Design review of a minibinder against SH3 domain-binding glutamic acid-rich-like protein

The target was the SH3 domain-binding glutamic acid-rich-like protein from Acanthomorphata.

Target sequence: MVIKVYIASSSGSVAVKKHQQEVVGFLEANRISFQEVDITMLEEQRLWMYRNIPQDRQPEKGNPLPPQIFNEDHYCGDYEDFFQSKENNTVFAFLGLSSQTSVKDSES

Starting binder sequence: SAEAYAKEVISVIKSDVEGVVERPLEYKLFYINDIYSLFSIGKAKGFPESLLQSVIKRVKEAIRELKRRGGRDGQIKAKGLEDLLQKLRAVLQ

In silico complex, binder last:
């Protein structure tokens, strides 16, 4: 499983930069393996990101803002979703990394 | 197709323009940088001139709309788009 964080390294927006740093910093501090995808120079990755955010989770006006967080092709959420998961102590579930103990239905 | 791809990119650029106009001022620079980047890539990839000019037209319309709305945020957004417009014209030359 690969967590991907879509970021814009040269956005110029202080708010976007802070949100990106907060997400990335949290993942690093908790030793969660992830990959940054910098959309600044990668228009195909930018288009993929826009196409793969569910329509009902996109803003009414304008394109969605980074950071955007995916687990493989599964959309986890944006900064606000991440922030809420952190406040609720559900970040691992939010990332699709919940360590639910799998109880094998053993029958023999 | 190359034409469909160009139209998709142009649509994304126009949505970024909408982002400058409609979303909070704190995101303005993200959208402006996104517009410039995608426009420059489109020019370098040989997108049709008519599609690139449609972006110029949309930016000009957005500037007029922001000036009509007024307010401090509208003036700052309009100035940002005016500066962007000069850069987009330079890309076309």
């Amino acid at each position: 499983m690969v967590i991907k964080v879509y970021i814009a390294s040269s956005s110029g927006s202080v708010a976007v930069k802070k949100h990106q740093q907060e997400v990335v910093g949290f993942l690093e501090a908790n030793r969660i393996s992830f990959q940054e995808v910098d959309i600044t120079m990668l228009e195909e990755q930018r288009l993929w990101m826009y196409r793969n955010i569910p329509q009902d989770r996109q803003p009414e006006k304008g394109n969605p803002l980074p950071p955007q967080i995916f687990n493989e092709d599964h959309y986890c959420g944006d900064y606000e979703d991440f922030f809420q998961s952190k406040e609720n102590n559900t970040v691992f579930a939010f990332l699709g990394l919940s360590s639910q103990t799998s109880v094998k239905d053993s029958e023999s | 197709s190359a034409e469909a791809y160009a139209k998709e990119v142009i649509s994304v650029i126009k949505s970024d323009v909408e982002g400058v106009v409609e979303r909070p001022l704190e995101y303005k620079l993200f959208y402006i940088n996104d517009i410039y980047s995608l426009f420059s890539i489109g020019k370098a990839k040989g997108f049709p001139e008519s599609l690139l000019q449609s972006v110029i037209k949309r930016v000009k319309e957005a500037i007029r709309e922001l000036k009509r709305r007024g307010g401090r945020d509208g003036q700052i957004k309009a100035k940002g788009l005016e500066d962007l417009l000069q850069k987009l014209r330079a890309v076309l030359q």

All structures and shifts in binding described here were computed, and none was checked by measurement.

The first candidate changed the binder's aspartate 16 to glutamine and glycine 19 to alanine, both in helix 1. Asp16 had hydrogen-bonded to target Asn63, while Gly19 only grazed target Gly62. The predicted verdict on the pair was greatly reduced binding. Gln16 bonded to target Tyr50 and Asn63, but binder Ser15 and Tyr31 lost their bonds to the Asn63 backbone. The longer side chain may have gained its contacts at its neighbours' expense.

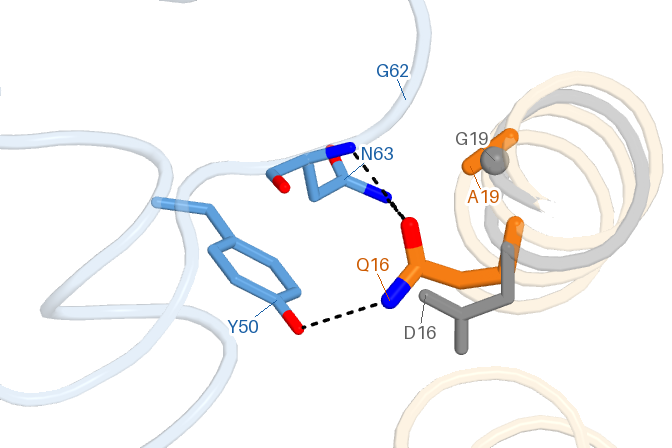
Aspartate 16 to glutamine and glycine 19 to alanine, with old side chains in gray, new ones in orange, and target Tyr50, Gly62 and Asn63 in blue. Each close-up shows one of several predicted models, with close polar atoms joined by dashes; only those that persist from model to model count as bonds in the text.

The second candidate changed glutamate 22 to leucine in helix 1 and leucine 29 to isoleucine in helix 2. The old residues had rested against target Lys61 and Gly12, respectively. With both introduced, the prediction showed much looser binding. No reliable complex emerged, so the cause was uncertain, though removing an acid beside a lysine may have contributed.

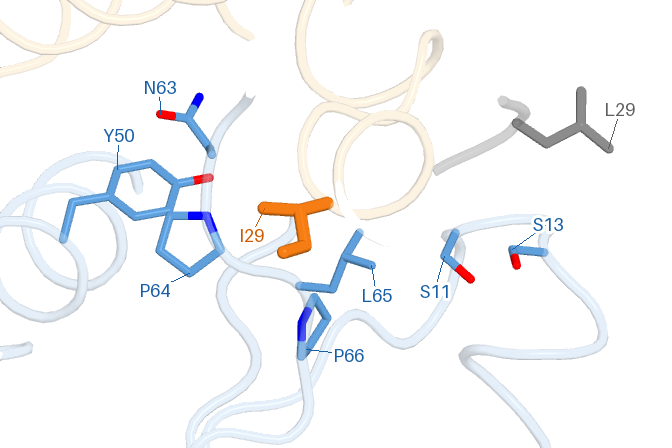
Leucine 29 to isoleucine, laid onto the earlier design's pose near target Ser11, Ser13 and Leu65.

The third candidate changed glutamate 18 to methionine and tyrosine 27 to glutamine. Glu18, in helix 1, had made a salt bridge with target Lys61 and bonded to the Gly62 backbone. Tyr27, in helix 2, had covered target Ala15, Val16 and Leu65. With these changes in place, predicted binding fell. Met18 kept only packing against Lys61, Gln27 reached only Leu65, and binder Glu26 lost its backbone bond to target Ser13. Either the lost charge pair or poorer coverage of the nonpolar patch could explain the decline.

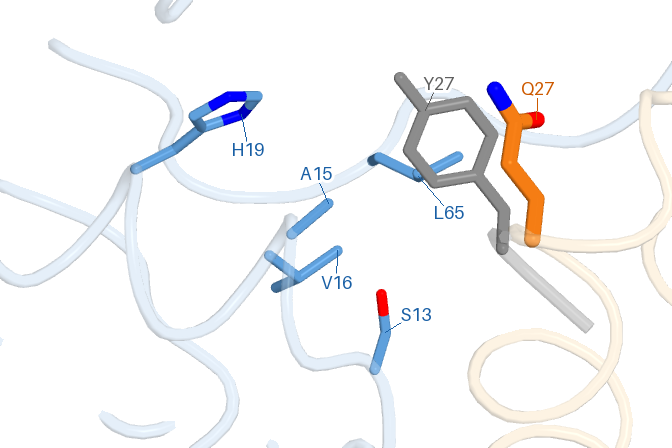
Tyrosine 27 to glutamine, beside target Ala15, Val16 and Leu65.

The fourth candidate changed serine 15 to glutamate in helix 1 and serine 37 to glutamine in helix 2. Ser15 had hydrogen-bonded to target Asn63, and Ser37 to the backbone of target Thr40. Once these entered the binder, binding was predicted to improve, and this design replaced the starting one as the running best. Glu15 bonded to the target's Gly62 backbone and lay against Gly62 and Asn63, while Gln37 bonded to target Arg46. Binder Tyr31 gained contact with Gly62, although binder Glu8 left target Leu47. Longer polar side chains may have reached the target more easily, but neither change was tested alone.

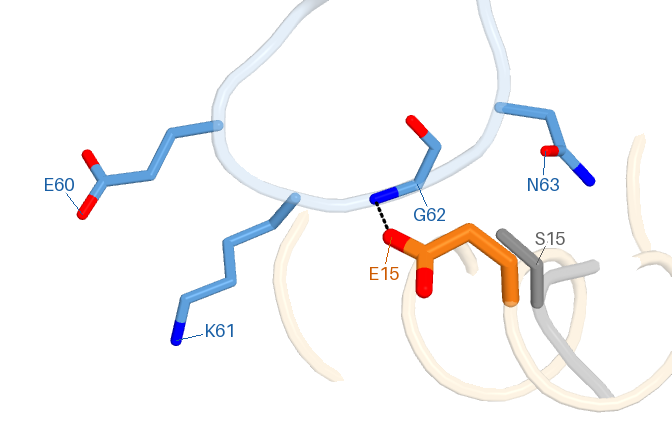
Serine 15 to glutamate, beside target Lys61, Gly62 and Asn63.

The fifth candidate changed phenylalanine 30 to isoleucine and lysine 45 to tyrosine, both in helix 2. Phe30 had nestled among target Ala8, Ser11, Leu65 and Pro66, and Lys45 had formed a salt bridge with target Glu43. The variant was predicted to bind far worse than the running best, and it could not be placed with confidence. Isoleucine may have filled the ring's space poorly, and tyrosine could not supply the positive charge.

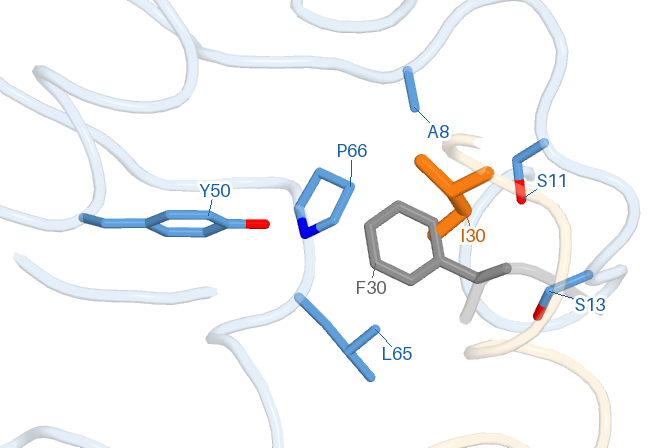
Phenylalanine 30 to isoleucine, with target Ala8, Ser11, Leu65 and Pro66.

The sixth candidate changed arginine 23 to lysine, in the loop after helix 1, and isoleucine 41 to valine, in helix 2. Arg23 had touched target Lys61, and Ile41 target Glu43. As a result of the pair, computed affinity decreased sharply. No dependable binding mode remained, and the old contacts did not explain so large a loss from such conservative changes.

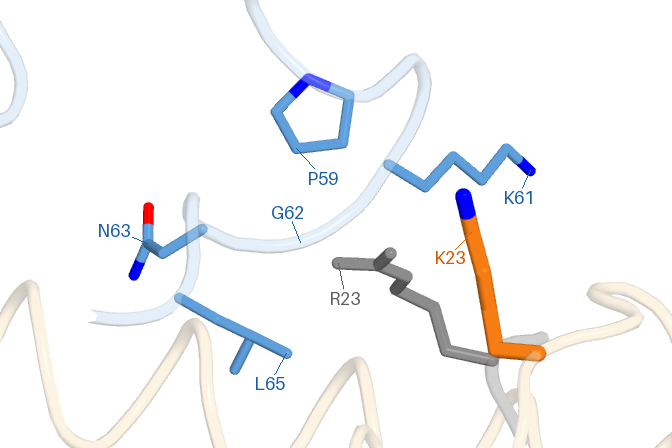
Arginine 23 to lysine, near target Pro59, Lys61 and Gly62.

The seventh candidate changed valine 12 to alanine and arginine 23 to glycine. Val12, in helix 1, had sat against target Leu47 and Tyr50 with its backbone bonded to Asn63, while Arg23 leaned on target Lys61. The computed verdict was reduced binding. Ala12 kept Tyr50 and the backbone bond but lost Leu47, which binder Glu8 now touched, and Gly23 made no lasting contact. Both smaller residues probably gave up useful packing.

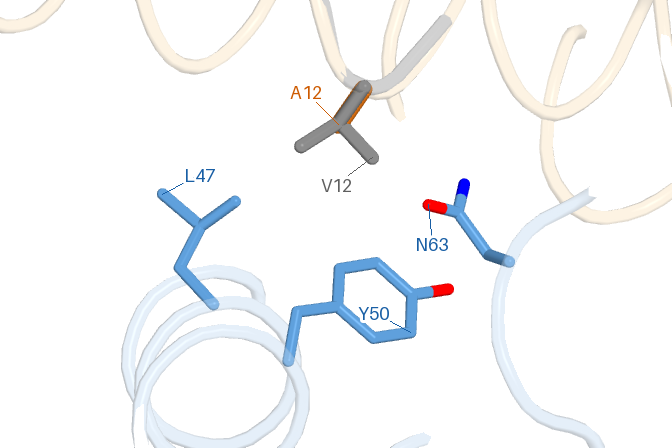
Valine 12 to alanine, with target Leu47, Tyr50 and Asn63.

The eighth candidate changed valine 12 to phenylalanine and arginine 23 to phenylalanine, replacing the same contacts with target Leu47, Tyr50 and Lys61. When both were introduced, modelled binding became much looser. There was no trustworthy structure to inspect, but a ring may have been too bulky for the space that valine occupied.

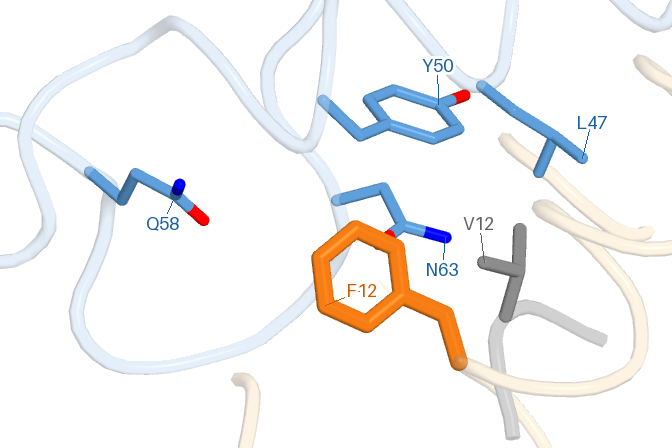
Valine 12 to phenylalanine, laid onto the earlier design's pose beside target Leu47, Tyr50 and Asn63.

The ninth candidate changed arginine 23 to glutamine and aspartate 34 to glutamate. Arg23 had touched target Lys61. Asp34, in helix 2, had made a salt bridge with target Arg46 and a hydrogen bond to Tyr50. With the pair in place, predicted binding rose, and both changes joined Glu15 and Gln37 in the running best. Gln23 bonded to the Lys61 backbone, while Glu34 kept the salt bridge but gave up Tyr50. Binder Glu8 regained target Leu47, and binder Phe30 gained a backbone bond with target Ser11. Removing a positive charge beside Lys61 may have helped, as may the longer acid's reach toward Arg46.

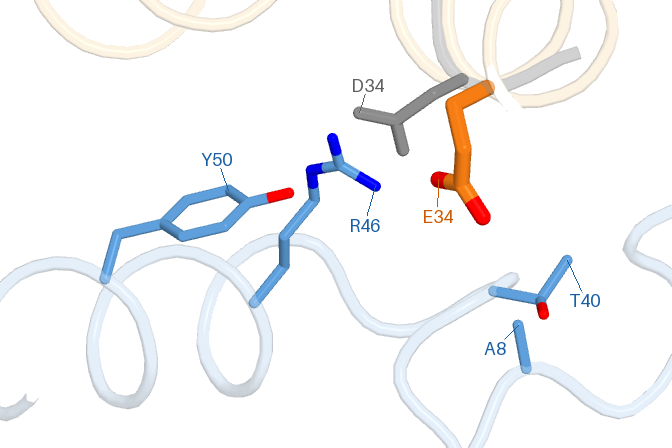
Aspartate 34 to glutamate, with target Thr40, Arg46 and Tyr50.

The tenth candidate changed glutamate 18 to aspartate and glutamate 26 to tyrosine. By then Glu18 only brushed target Lys61 and Gly62. Glu26, in helix 2, lay against target Ala15 and bonded through its backbone to Ser13. With these in the binder, binding was expected to weaken greatly. No convincing complex formed, and the earlier contacts offered no clear reason.

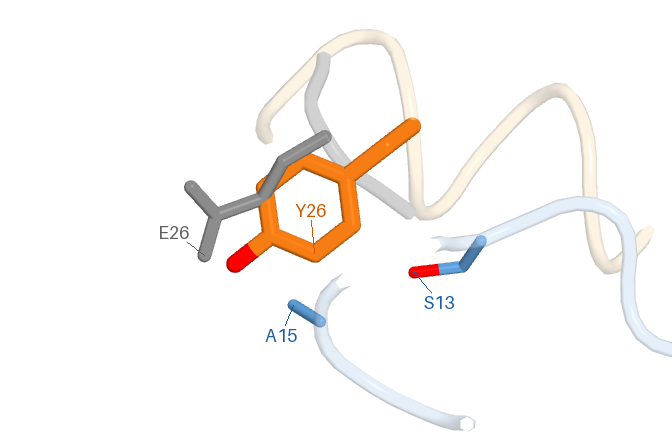
Glutamate 26 to tyrosine, beside target Ser13 and Ala15.

The eleventh candidate changed tyrosine 27 to glutamine and phenylalanine 30 to histidine. On the target, both rings had touched Leu65, with Tyr27 also covering Ala15 and Val16, and Phe30 covering Ala8, Ser11 and Pro66. This variant was modelled as binding far worse. The binder adopted a different pose, in which Gln27 had no stable partner and His30 lay against target Gly12, bonding to its backbone. The two aromatic residues had probably helped to fix the original orientation through nonpolar packing.

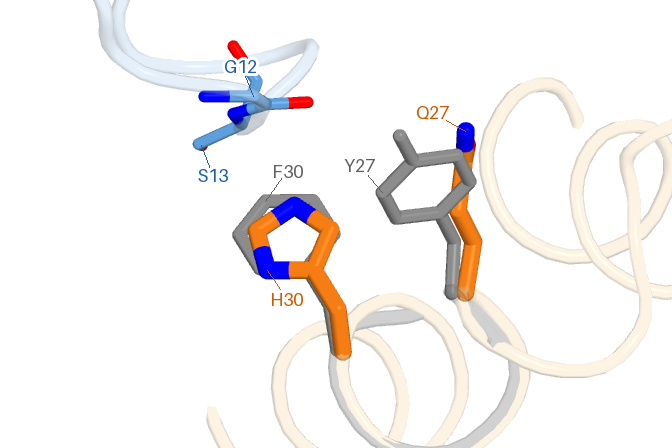
Tyrosine 27 to glutamine and phenylalanine 30 to histidine, with the old binder laid onto the new pose near target Gly12 and Ser13.

The twelfth candidate changed glutamate 8 to serine and phenylalanine 30 to tyrosine. Glu8, in helix 1, had touched target Leu47 and formed a salt bridge with Arg51, while Phe30 sat among target Ala8, Ser11, Leu65 and Pro66. After these changes, predicted affinity roughly held, and neither was carried forward. Ser8 lost the salt bridge and scarcely reached Leu47. Tyr30 gave up Ala8 and the backbone bond to Ser11, but kept its other packing, touched target Val16 and bonded to target Tyr50. The site appeared to accept either six-membered ring, although a gain at one position could have masked a loss at the other.

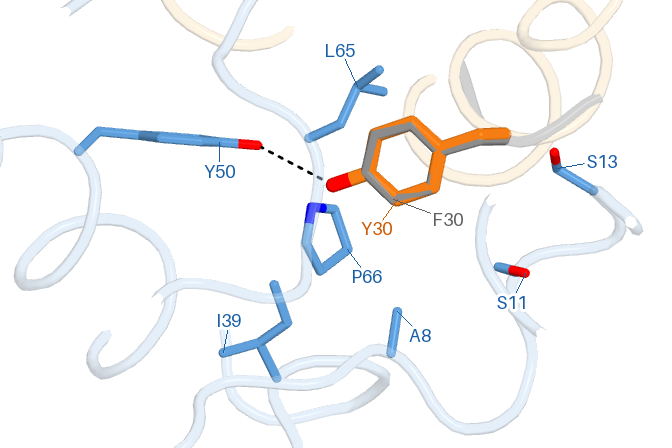
Phenylalanine 30 to tyrosine, with target Ser11, Tyr50, Leu65 and Pro66.

The thirteenth candidate changed glutamate 22 to tryptophan and glutamate 34 to glutamine. Glu22 had rested on target Lys61, and Glu34 had paired with target Arg46. The predicted verdict was much weaker binding. The binder found no reliable placement, plausibly because each change removed an acid facing a basic residue.

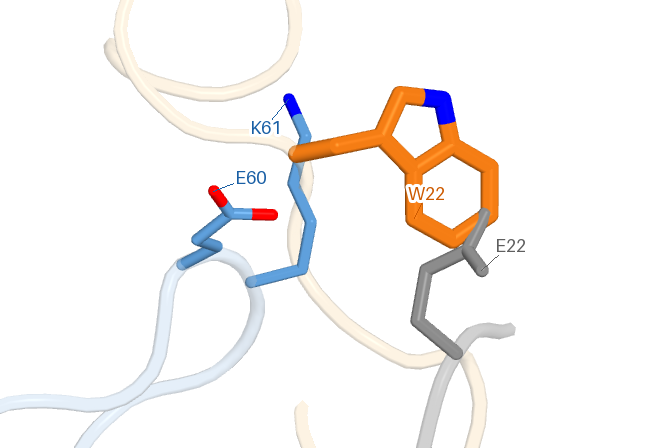
Glutamate 22 to tryptophan, laid onto the earlier design's pose beside target Glu60 and Lys61.

The fourteenth candidate changed glutamate 22 to phenylalanine and glutamate 26 to aspartate. Glu22 had contacted target Lys61, and Glu26 target Ser13 and Ala15. Introducing them gave far looser computed binding, with no credible arrangement of the complex. Another hydrophobic replacement at position 22 had thus accompanied a large loss, though shortening Glu26 could also have been responsible.

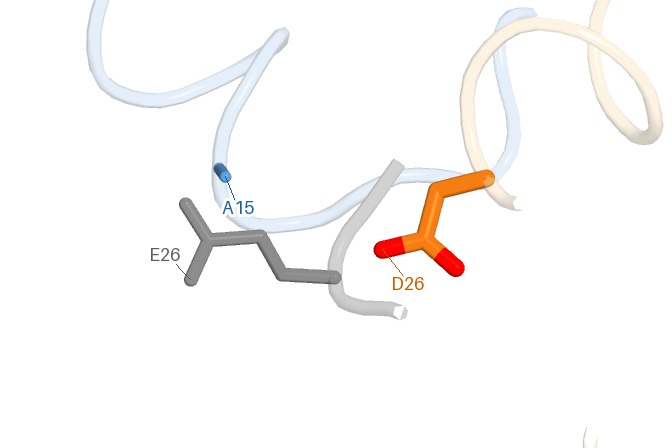
Glutamate 26 to aspartate, laid onto the earlier design's pose beside target Ala15.

The fifteenth candidate changed valine 12 to phenylalanine and glutamate 15 to serine. Val12 had lain against target Leu47 and Tyr50, and Glu15 against target Gly62 and Asn63. With both in place, predicted binding fell steeply, and the binder's position became uncertain. Because the starting design had accommodated Ser15, crowding by Phe12 was the likelier cause.

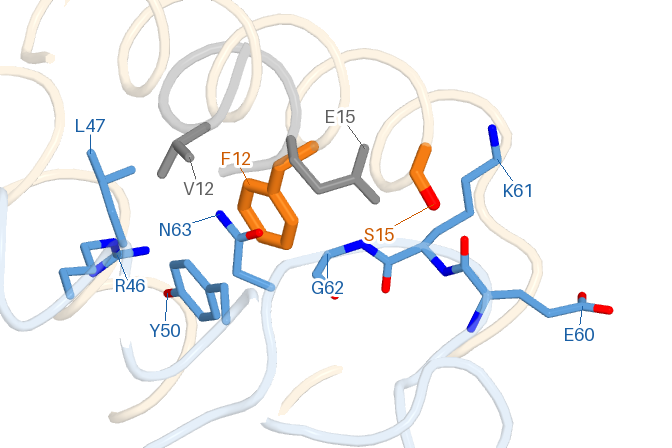
Valine 12 to phenylalanine and glutamate 15 to serine, laid onto the earlier design's pose near target Leu47, Tyr50, Gly62 and Asn63.

The sixteenth candidate changed glutamine 23 to arginine and glutamate 34 to methionine. Gln23 had bonded to the target's Lys61 backbone, and Glu34 had made the salt bridge with target Arg46. Once these were introduced, binding was predicted to weaken severely, leaving no well-defined complex. Arg23 had been tolerated alongside Asp34, which pointed to the missing acid.

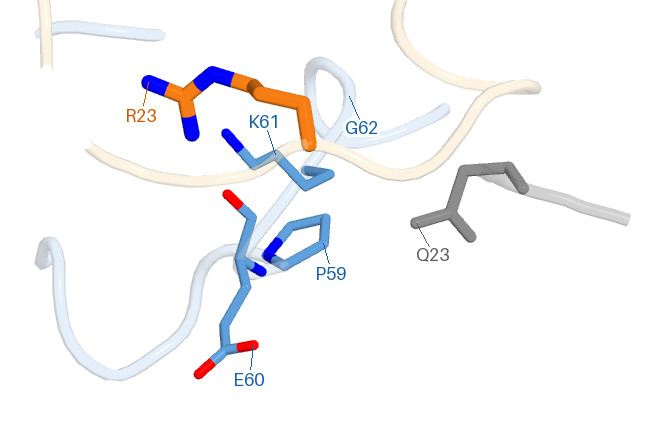
Glutamine 23 to arginine, laid onto the earlier design's pose near target Pro59, Glu60 and Lys61.

The seventeenth candidate changed asparagine 33 to aspartate and glutamate 34 to leucine. Asn33, in helix 2, had touched target Ser11 and bonded to its backbone, while Glu34 paired with target Arg46. The variant was expected to bind far worse, and no dependable structure resulted. Leucine could not form the salt bridge, and aspartate lacks asparagine's side-chain hydrogen-bond donor, so both may have contributed.

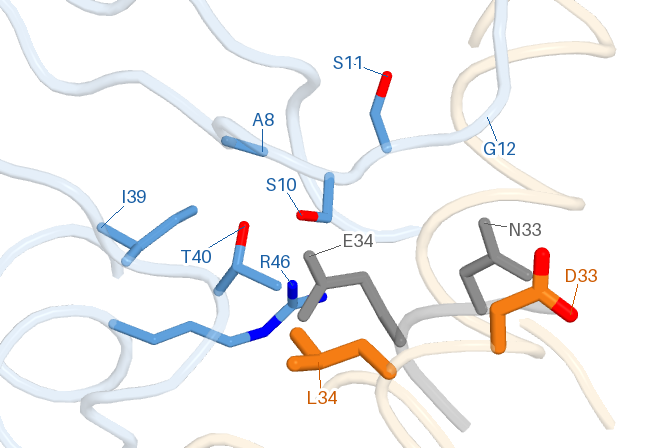
Asparagine 33 to aspartate and glutamate 34 to leucine, laid onto the earlier design's pose near target Ser10, Ser11 and Arg46.

The best design overall was the ninth candidate, which had a confidently modelled interface and was predicted to bind far better than the start. It carried serine 15 to glutamate, arginine 23 to glutamine, aspartate 34 to glutamate and serine 37 to glutamine.

Final binder sequence: SAEAYAKEVISVIKEDVEGVVEQPLEYKLFYINEIYQLFSIGKAKGFPESLLQSVIKRVKEAIRELKRRGGRDGQIKAKGLEDLLQKLRAVLQ

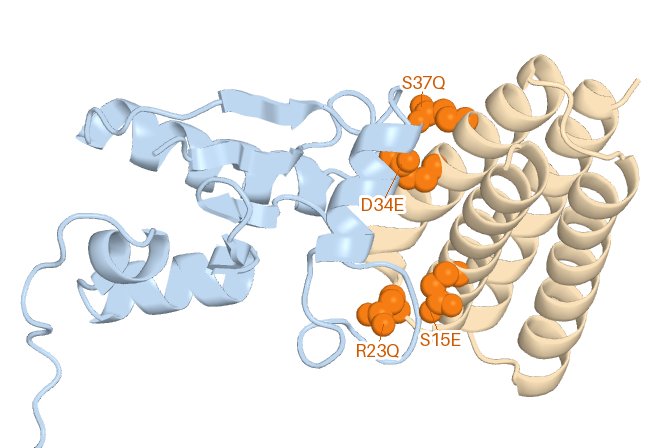
The whole final complex, with the target in pale blue, the binder in pale orange and the side chains that differ from the start as orange spheres.

The predictions favored a binder with aromatic residues at positions 27 and 30 around target Leu65, and a compact hydrophobic residue, valine, at position 12 against target Leu47 and Tyr50. They favored an acid at position 34 facing target Arg46, since every candidate without one fared far worse. Along the target loop from Lys61 to Asn63, the preferred binder residues were Glu15, Asp16, Glu22, Gln23 and Tyr31, most of them making hydrogen bonds. Binder Glu26 and Asn33 held target Ser13 and Ser11, and binder Lys45 paired with target Glu43. Gln37 kept no steady contact in the final complex, leaving its value unclear.

Because the changes came in pairs, these preferences remained inferences. Within that limit, the predictions argued against a bulky ring at binder position 12, hydrophobic residues at 22, glutamine at 27, isoleucine or histidine at 30, and neutral residues at 34.